Target: DUF3168 domain-containing protein from a Methylobacteriaceae bacterium: MIVDDATLDWLAALRAHLVADAALASIVGTDPASGAVKIFNRPPAHTALPYISFGDTAQRAFSTSDSYGQEILVDVHCWAMRQSDGNQSSATGTARQMMARVEAVVHMQPDLSGDRPALTIAGRNLLLAQVVERSQLVLDPDGETNHGYLRIAALIGHG

Starting nanobody (numbered sequentially along the chain): EVQLVESGGGLVQAGESLRLSCAASGSTSGIAYMGWYRQPPGKQREGVAAITSDGGTIYAESVKGRFAISKANAKNTVYLQMNSLRPEDTAVYYCKVFIRGGSYWGQGTQVTVSS

Structure prediction before any mutation:
């Protein structure tokens, strides 16, 4: 029996949802080569800080006496400069802001105006998406990059 | 209704390249993203690559660095450039389009990589 793994659908939907948030898109900016917002599951080499990358995923089936589905975890990594010139805040501030904004966007409920669209996965029954773990911020060995991650869980039902 | 037209599949030797294409037609307004999926023999269907309206890409770990997804902005067409093909890439490859309220699949195209 073959189970249709929803991991790519989840990552694409999550990225689309994060990209749609103007505050987060303004913080991370766009890649000059592609024009895409700097949220990647494989960041280009030498991607300018700040940016977001998706890390490891884990998928597992679940069942109850009357429900079936899958749970998919993804780590969302936030990378920022420890210190920056000009109008940018310190890297500890920027990475913290990125993590807080990602969490806010994932937990954001839709409103009647349509300004806050629901996080949905086209063709799938998304039951729940939430942050289940938050790392502390750590300084990478290069001494310049501040980094943290959020682990986000999606519960996807099949009926 | 949406119609998907896939092309580019076939039989190739390990290490060679193929380019798949998929054009969406019909009621295509509101496409959120398009992607490629594959079903290897006797295994579950798995996602390969997706591209969103802003041009952002998502890849499965098994194909990162070897496959590239791109789109033709004006035509609702996506391409999958598959380089350095391996026997484990053998599968039926499906195009999928995501529109508000649902998704649509292509008929699939066979890619066979012999050693």
């Amino acid at each position: 029996m073959i189970v249709d793994d929803a991991t790519l659908d989840w990552l694409a939907a999550l990225r689309a949802h994060l990209v749609a948030d103007a505050a987060l898109a303004s913080i991370v900016g766009t890649d000059p080569a592609s024009g895409a917002v700097k949220i990647f599951n494989r960041p280009p080499a030498h991607t300018a800080l700040p940016y977001i990358s998706f890390g490891d995923t884990a998928q597992r089936a679940f069942s109850t006496s009357d429900s079936y589905g899958q749970e998919i975890l993804v780590d969302v990594h936030c990378w920022a400069m420890r210190q920056s010139d000009g109008n940018q805040s310190s890297a500890t501030g920027t990475a913290r802001q990125m993590m807080a904004r990602v969490e806010a966007v994932v937990h954001m409920q839709p409103d009647l105006s349509g300004d806050r669209p629901a996080l949905t996965i086209a063709g799938r029954n998304l039951l729940l998406a939430q942050v289940v773990e938050r790392s502390q911020l750590v300084l990478d060995p290069d001494g310049e990059t501040n980094h943290g991650y959020l682990r986000i869980a999606a519960l996807i039902g099949h009926g | 209704e949406v119609q998907l037209v896939e092309s580019g599949g076939g039989l190739v030797q390990a290490g060679e390249s193929l380019r798949l294409s998929c054009a969406a037609s019909g009621s295509t307004s509101g496409i959120a993203y398009m992607g490629w999926y594959r079903q290897p023999p006797g295994k579950q269907r798995e996602g390969v690559a997706a591209i969103t309206s802003d041009g952002g890409t998502i890849y499965a770990e098994s194909v990162k660095g070897r496959f590239a997804i791109s789109k033709a902005n004006a035509k609702n067409t996506v391409y999958l450039q598959m380089n350095s093909l391996r026997p484990e890439d053998t599968a039926v490859y499906y195009c999928k389009v995501f529109i508000r309220g649902g998704s649509y699949w292509g008929q699939g195209t066979q890619v066979t990589v012999s050693s």

All structures and binding changes here are computed predictions, not lab measurements.

## Mutant 1: F98V+G102S

F98V+G102S, both in CDR3, scores above the starting design and becomes the running best. Binder F98 lies against target D9 and A122, while the smaller valine keeps only A122. Position 102 grazes target A122 before and after. Elsewhere, binder Y33 gains a hydrogen bond to target D9, and binder K64 stops packing against target N41. Removing the ring may free D9 for a polar partner, but neither replacement is tested alone.

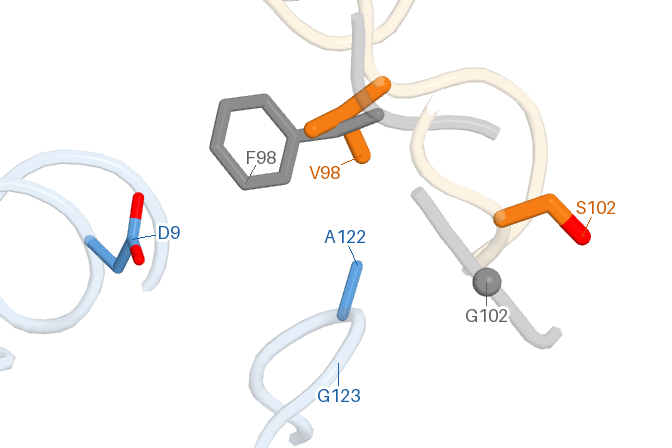
F98V+G102S near target D9, A122 and G123, with old side chains in gray, new ones in orange and target residues in blue. Only one of the repeated predictions is pictured each time, with dashes for its possible hydrogen bonds; only those that persist from model to model count as bonds in the text.

## Mutant 2: D54L

D54L in CDR2 brings a large predicted loss. The aspartate forms a salt bridge with target R15, rests against A36 and hydrogen-bonds to the backbone of V37. Leucine can make neither polar interaction, which probably explains why the binder can no longer be placed reliably.

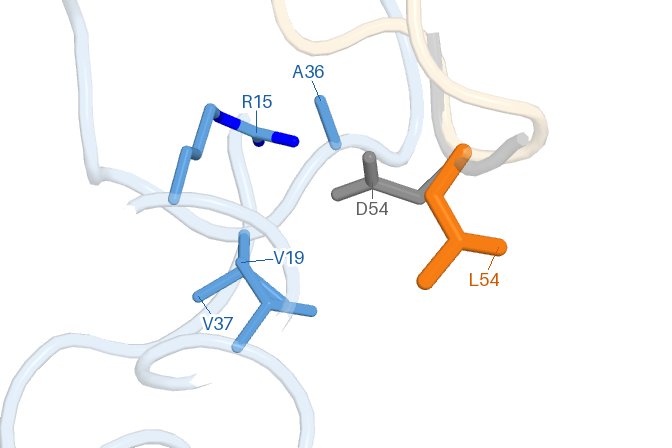
D54L laid onto the earlier pose, near target R15, A36 and V37.

## Mutant 3: T52L

With T52L in CDR2, predicted affinity is higher, and the replacement is carried forward. Threonine hydrogen-bonds to target R15, whereas leucine lies along A12, R15 and A16 of the target helix. Two alanines and an arginine's hydrocarbon stem offer a nonpolar surface, and covering it seems worth more than the lost bond. Binder K64 also picks up contact with target R42.

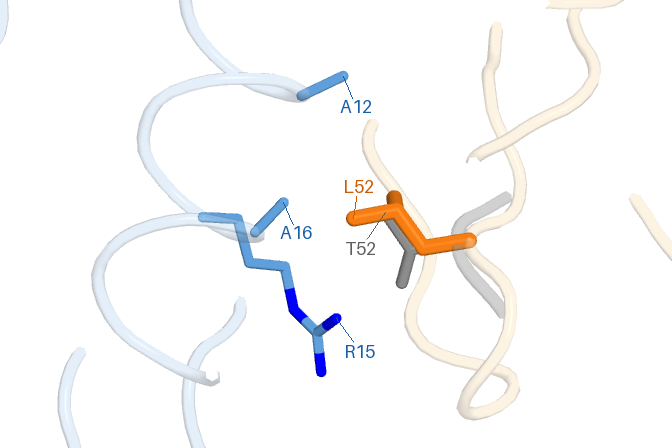
T52L beside target A12, R15 and A16.

## Mutant 4: L52I

L52I ranks worse than the running best, so leucine stays. Isoleucine still meets target A12 and A16 but loses R15. The two side chains are isomers, so shape is the likely cause: branching nearer the backbone may fit this helix less well.

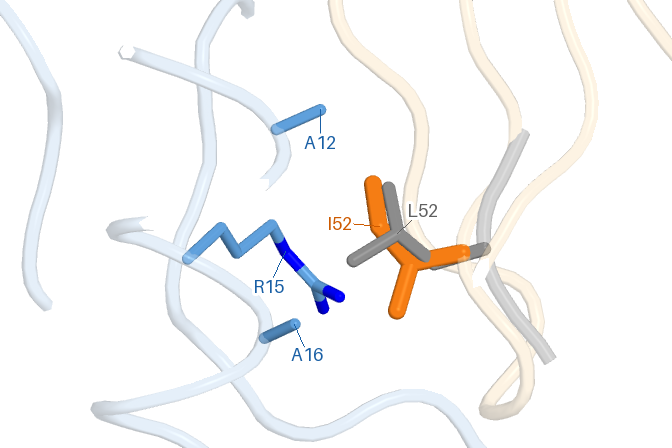
L52I beside target A12, R15 and A16.

## Mutant 5: G56R+S102P

G56R+S102P, in CDR2 and CDR3, scores far below the running best. Binder G56 only brushes target R15 and A36, as binder S102 does target A122, yet the mutant has no dependable binding mode. Arginine adds bulk and positive charge near target R15, and proline restricts the loop backbone. Either could be responsible.

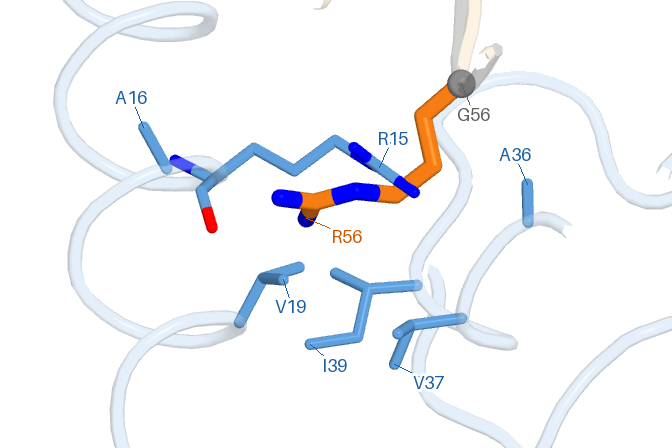
G56R laid onto the earlier pose, near target R15, V19, A36 and V37.

## Mutant 6: L52F+I58T

The modelled interaction gets much weaker with the CDR2 pair L52F+I58T. Phenylalanine touches the same three helix residues as leucine. Binder I58 sits against target L8, L11, N41 and F54, and threonine loses F54. The hydrogen bond from binder Y33 to target D9 also goes, as does the contact of binder A50 with target L8. A hydroxyl may suit this largely nonpolar patch poorly, or the ring at 52 may nudge the binder aside.

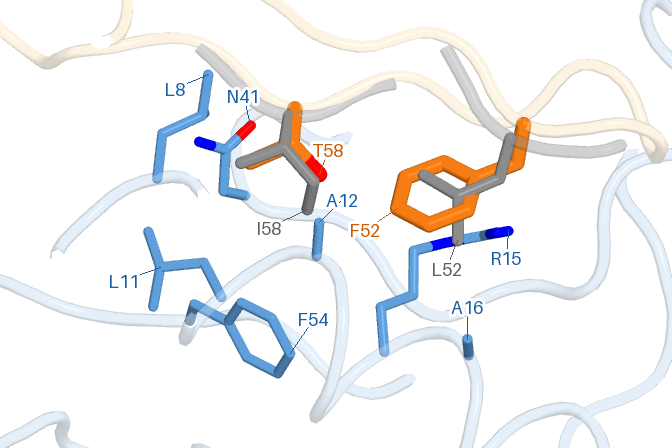
L52F+I58T among target L8, L11, A12, R15, A16, N41 and F54.

## Mutant 7: D54V

D54V ranks far worse than the running best. The aspartate's contacts with target R15, A36 and V37 disappear, and the binder adopts a different pose, with valine against target L127, L128 and L155. These new hydrophobic contacts more likely reflect a lost polar anchor than a useful second site.

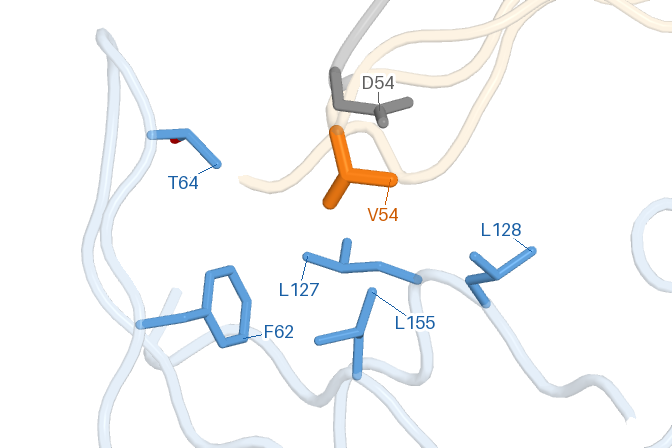
D54V with the old binder laid onto the new pose, near target L127, L128 and L155.

## Mutant 8: Y59Q

Y59Q in CDR2 leaves predicted affinity about the same and is not kept. Both residues hydrogen-bond to target N41 through their own backbone, which plausibly makes the side chain replaceable. Binder E61 comes close to the similarly charged target D56, with no evident net cost.

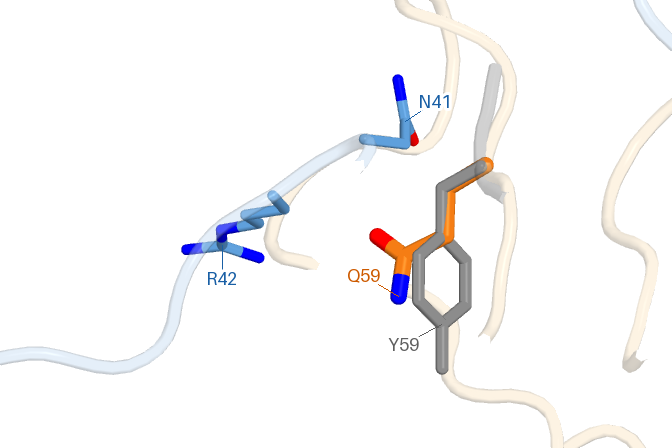
Y59Q beside target N41 and R42.

## Mutant 9: A50F+D54N

A50F+D54N, both in CDR2, gives a large predicted loss, and no trustworthy complex emerges. In the running best, binder A50 is tucked against target L8, where a phenyl ring may not fit. Asparagine resembles binder D54 in shape but lacks the charge for a salt bridge to target R15. The two effects cannot be separated here.

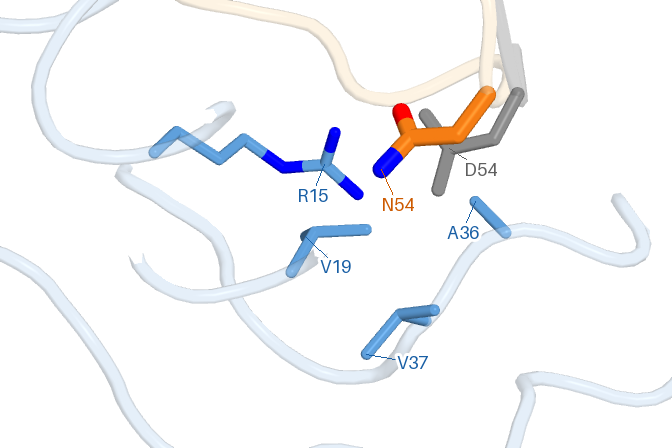
D54N laid onto the earlier pose, near target R15, A36 and V37.

## Mutant 10: G55N+I58P

Predicted affinity is far lower for G55N+I58P in CDR2, and the binder's placement becomes uncertain. Binder G55 makes only glancing contact with target A36, while binder I58 covers target L8, L11, N41 and F54. Proline could disturb both that packing and the local backbone, though losing a flexible glycine may also matter.

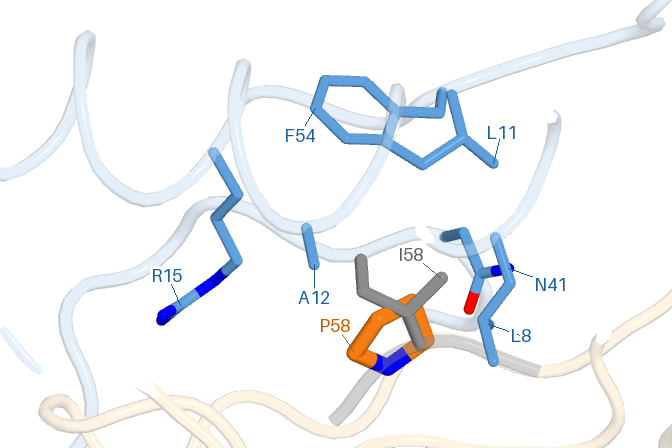
I58P laid onto the earlier pose, near target L8, L11, N41 and F54.

## Mutant 11: I58V+Y59D

I58V+Y59D ranks about level with the running best, which stays unchanged. Valine keeps target L8, L11 and N41 and trades F54 for A12. Aspartate retains the backbone hydrogen bond to target N41 and adds packing and a salt bridge with R42. Binder E61 also pairs with that arginine, while binder K64 brings a positive charge near it. Gains and losses may cancel, or these salt bridges may simply contribute little.

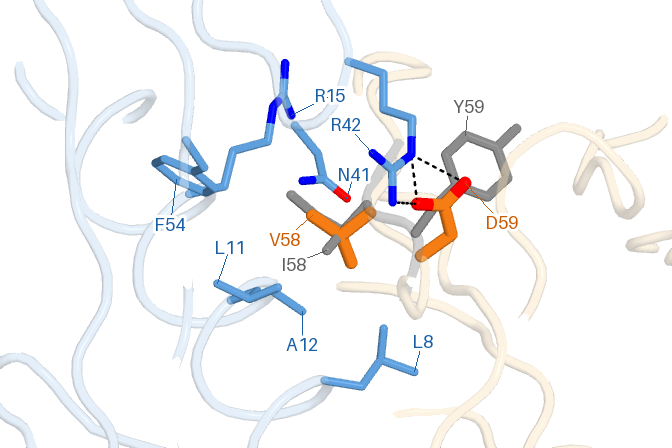
I58V+Y59D among target L8, L11, A12, N41, R42 and F54.

## Mutant 12: I58F+S103Q

I58F+S103Q scores far below the running best. At 58, the ring gives up target L8, adds A12 and R15, and keeps L11, N41 and F54. In CDR3, serine skims target A122 and G123, whereas glutamine settles against G123. Binder K64 ends up near the like charge of target R42. The ring may be too bulky, but the contacts do not clearly explain so large a drop.

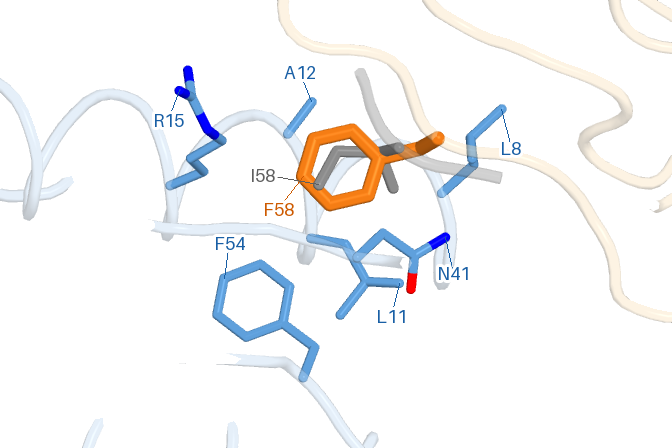
I58F among target L8, L11, A12, R15, N41 and F54.

## Mutant 13: G55D+I58L

G55D+I58L yields a predicted gain, and both replacements enter the running best. Leucine exchanges target L8 for A12 and R15 while holding L11, N41 and F54. Phenylalanine reaches the same residues, so any advantage may lie in leucine's smaller, more adaptable shape. Binder 55 stays peripheral, now brushing target S34 as well as A36. Binder Q44 gains contact with target D5, and binder E61 approaches the negative target D56. Neither replacement can take sole credit.

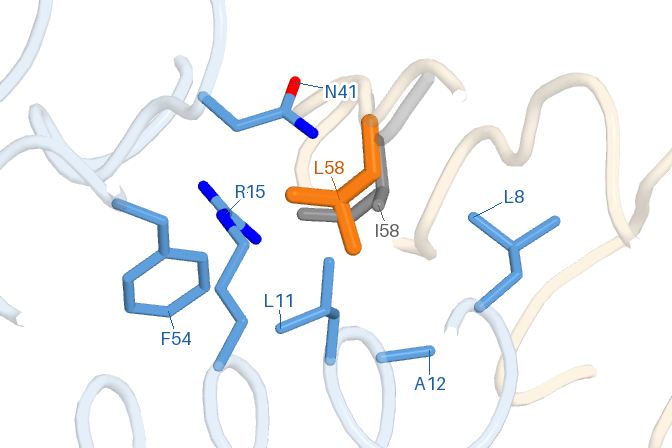
I58L among target L8, L11, A12, R15, N41 and F54.

## Mutant 14: D55S+S102Q

The modelled interaction is essentially unchanged by D55S+S102Q, and the pair is not adopted. Position 55 still grazes target S34 and A36, and 102 still grazes target A122. This suggests that the charge at 55 is dispensable and hints, without proving it, that binder L58 drives the preceding gain.

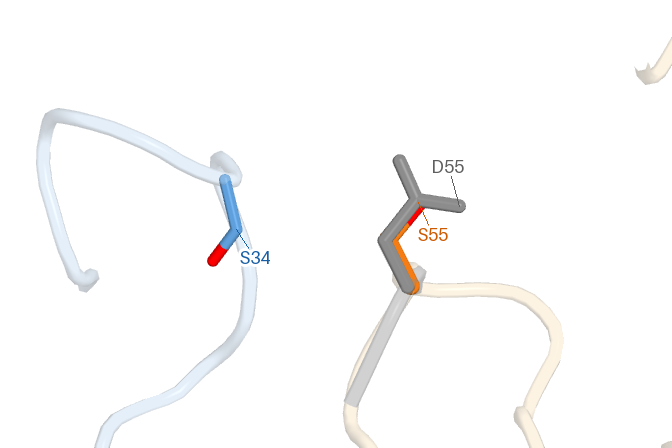
D55S beside target S34.

## Mutant 15: G56R

G56R alone ranks far worse than the running best and leaves no reliable pose. It is therefore damaging even without the proline of mutant 5. Glycine lies just within reach of target R15 and A36. Arginine might crowd them, repel R15, or strain a turn that needs glycine's flexibility.

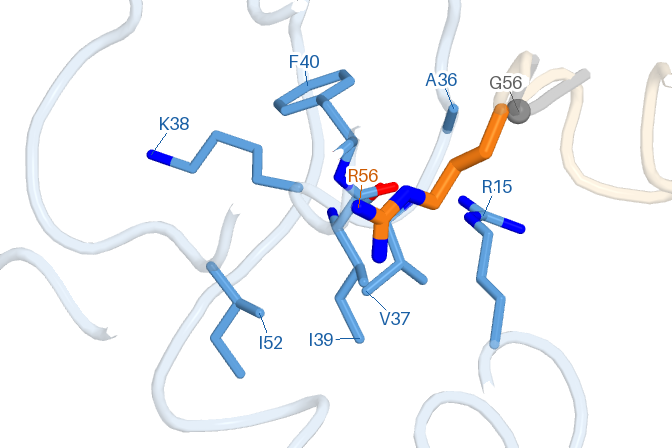
G56R laid onto the earlier pose, near target R15, A36, V37, K38 and I39.

## Mutant 16: D54T+G101R

D54T+G101R produces a large predicted loss, with no convincing placement on the target. Threonine cannot replace the salt bridge from binder D54 to target R15, in keeping with the other results at 54. In CDR3, arginine replaces a glycine that scarcely meets target A122 and G123, and its own effect is unknown.

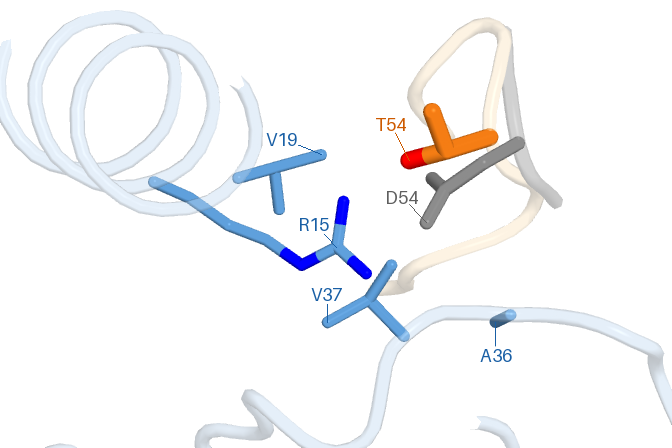
D54T laid onto the earlier pose, near target R15, A36 and V37.

## Mutant 17: D54N+L58I

With D54N+L58I, the modelled interaction gets much weaker and the pose is unresolved. Binder L58 contacts target L11, A12, R15, N41 and F54, but earlier designs dock with isoleucine there. The likelier main cause is therefore the neutral asparagine, which removes the charge pairing with target R15.

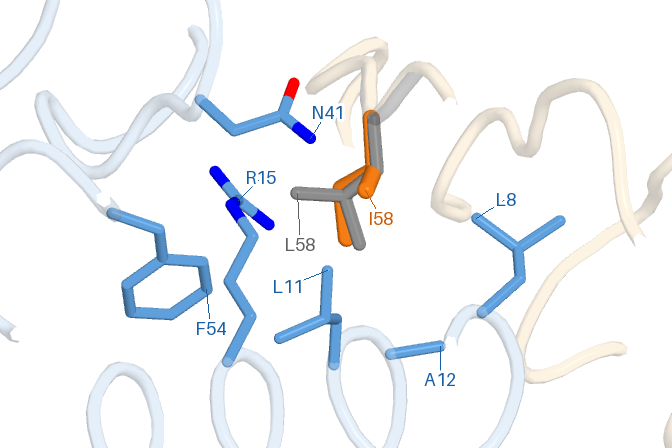
L58I laid onto the earlier pose, near target L11, A12, R15, N41 and F54.

## What the predictions favor

The overall best is mutant 13, which carries T52L+G55D+I58L+F98V+G102S. It ranks far better than the start, and its interface is predicted with confidence.

Final sequence: EVQLVESGGGLVQAGESLRLSCAASGSTSGIAYMGWYRQPPGKQREGVAAILSDDGTLYAESVKGRFAISKANAKNTVYLQMNSLRPEDTAVYYCKVVIRGSSYWGQGTQVTVSS

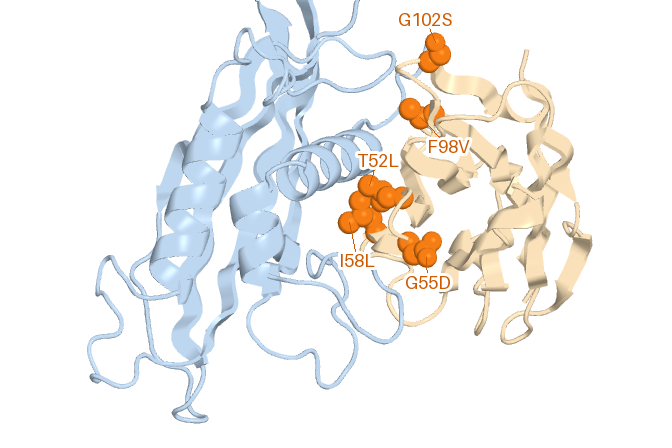
The final complex, with the target in pale blue, the binder in pale orange and side chains that differ from the start as orange spheres.

The predictions favor a CDR2 that combines a charged anchor with aliphatic packing. Aspartate at binder 54 pairs with target R15 and bonds to the V37 backbone. Leucine at 52 covers target A12 and R15, and leucine at 58 spans the patch around target L11 and F54. The small binder residues A50 and G56 sit alongside them.

Around this core, binder Y33, Y37 and K96 give target D9 polar partners, and binder V98 rests on target A122. Framework Q44 and R45 hold the target's N-terminal segment, while binder Y59 and K64 engage target N41 and R42. Most of these supporting positions are never varied, so their roles rest on the modelled structure. Binder 55, 59 and 102 accept some polar replacements with little net change.

The clearest things to avoid are replacing binder D54, since every mutant that does so scores far below the running best, and putting arginine at 56. Isoleucine at 52 is less favored than leucine. Phenylalanine at 50, 52 or 58, threonine at 58, and proline at 58 or 102 also accompany large predicted losses, though each appears only alongside another replacement.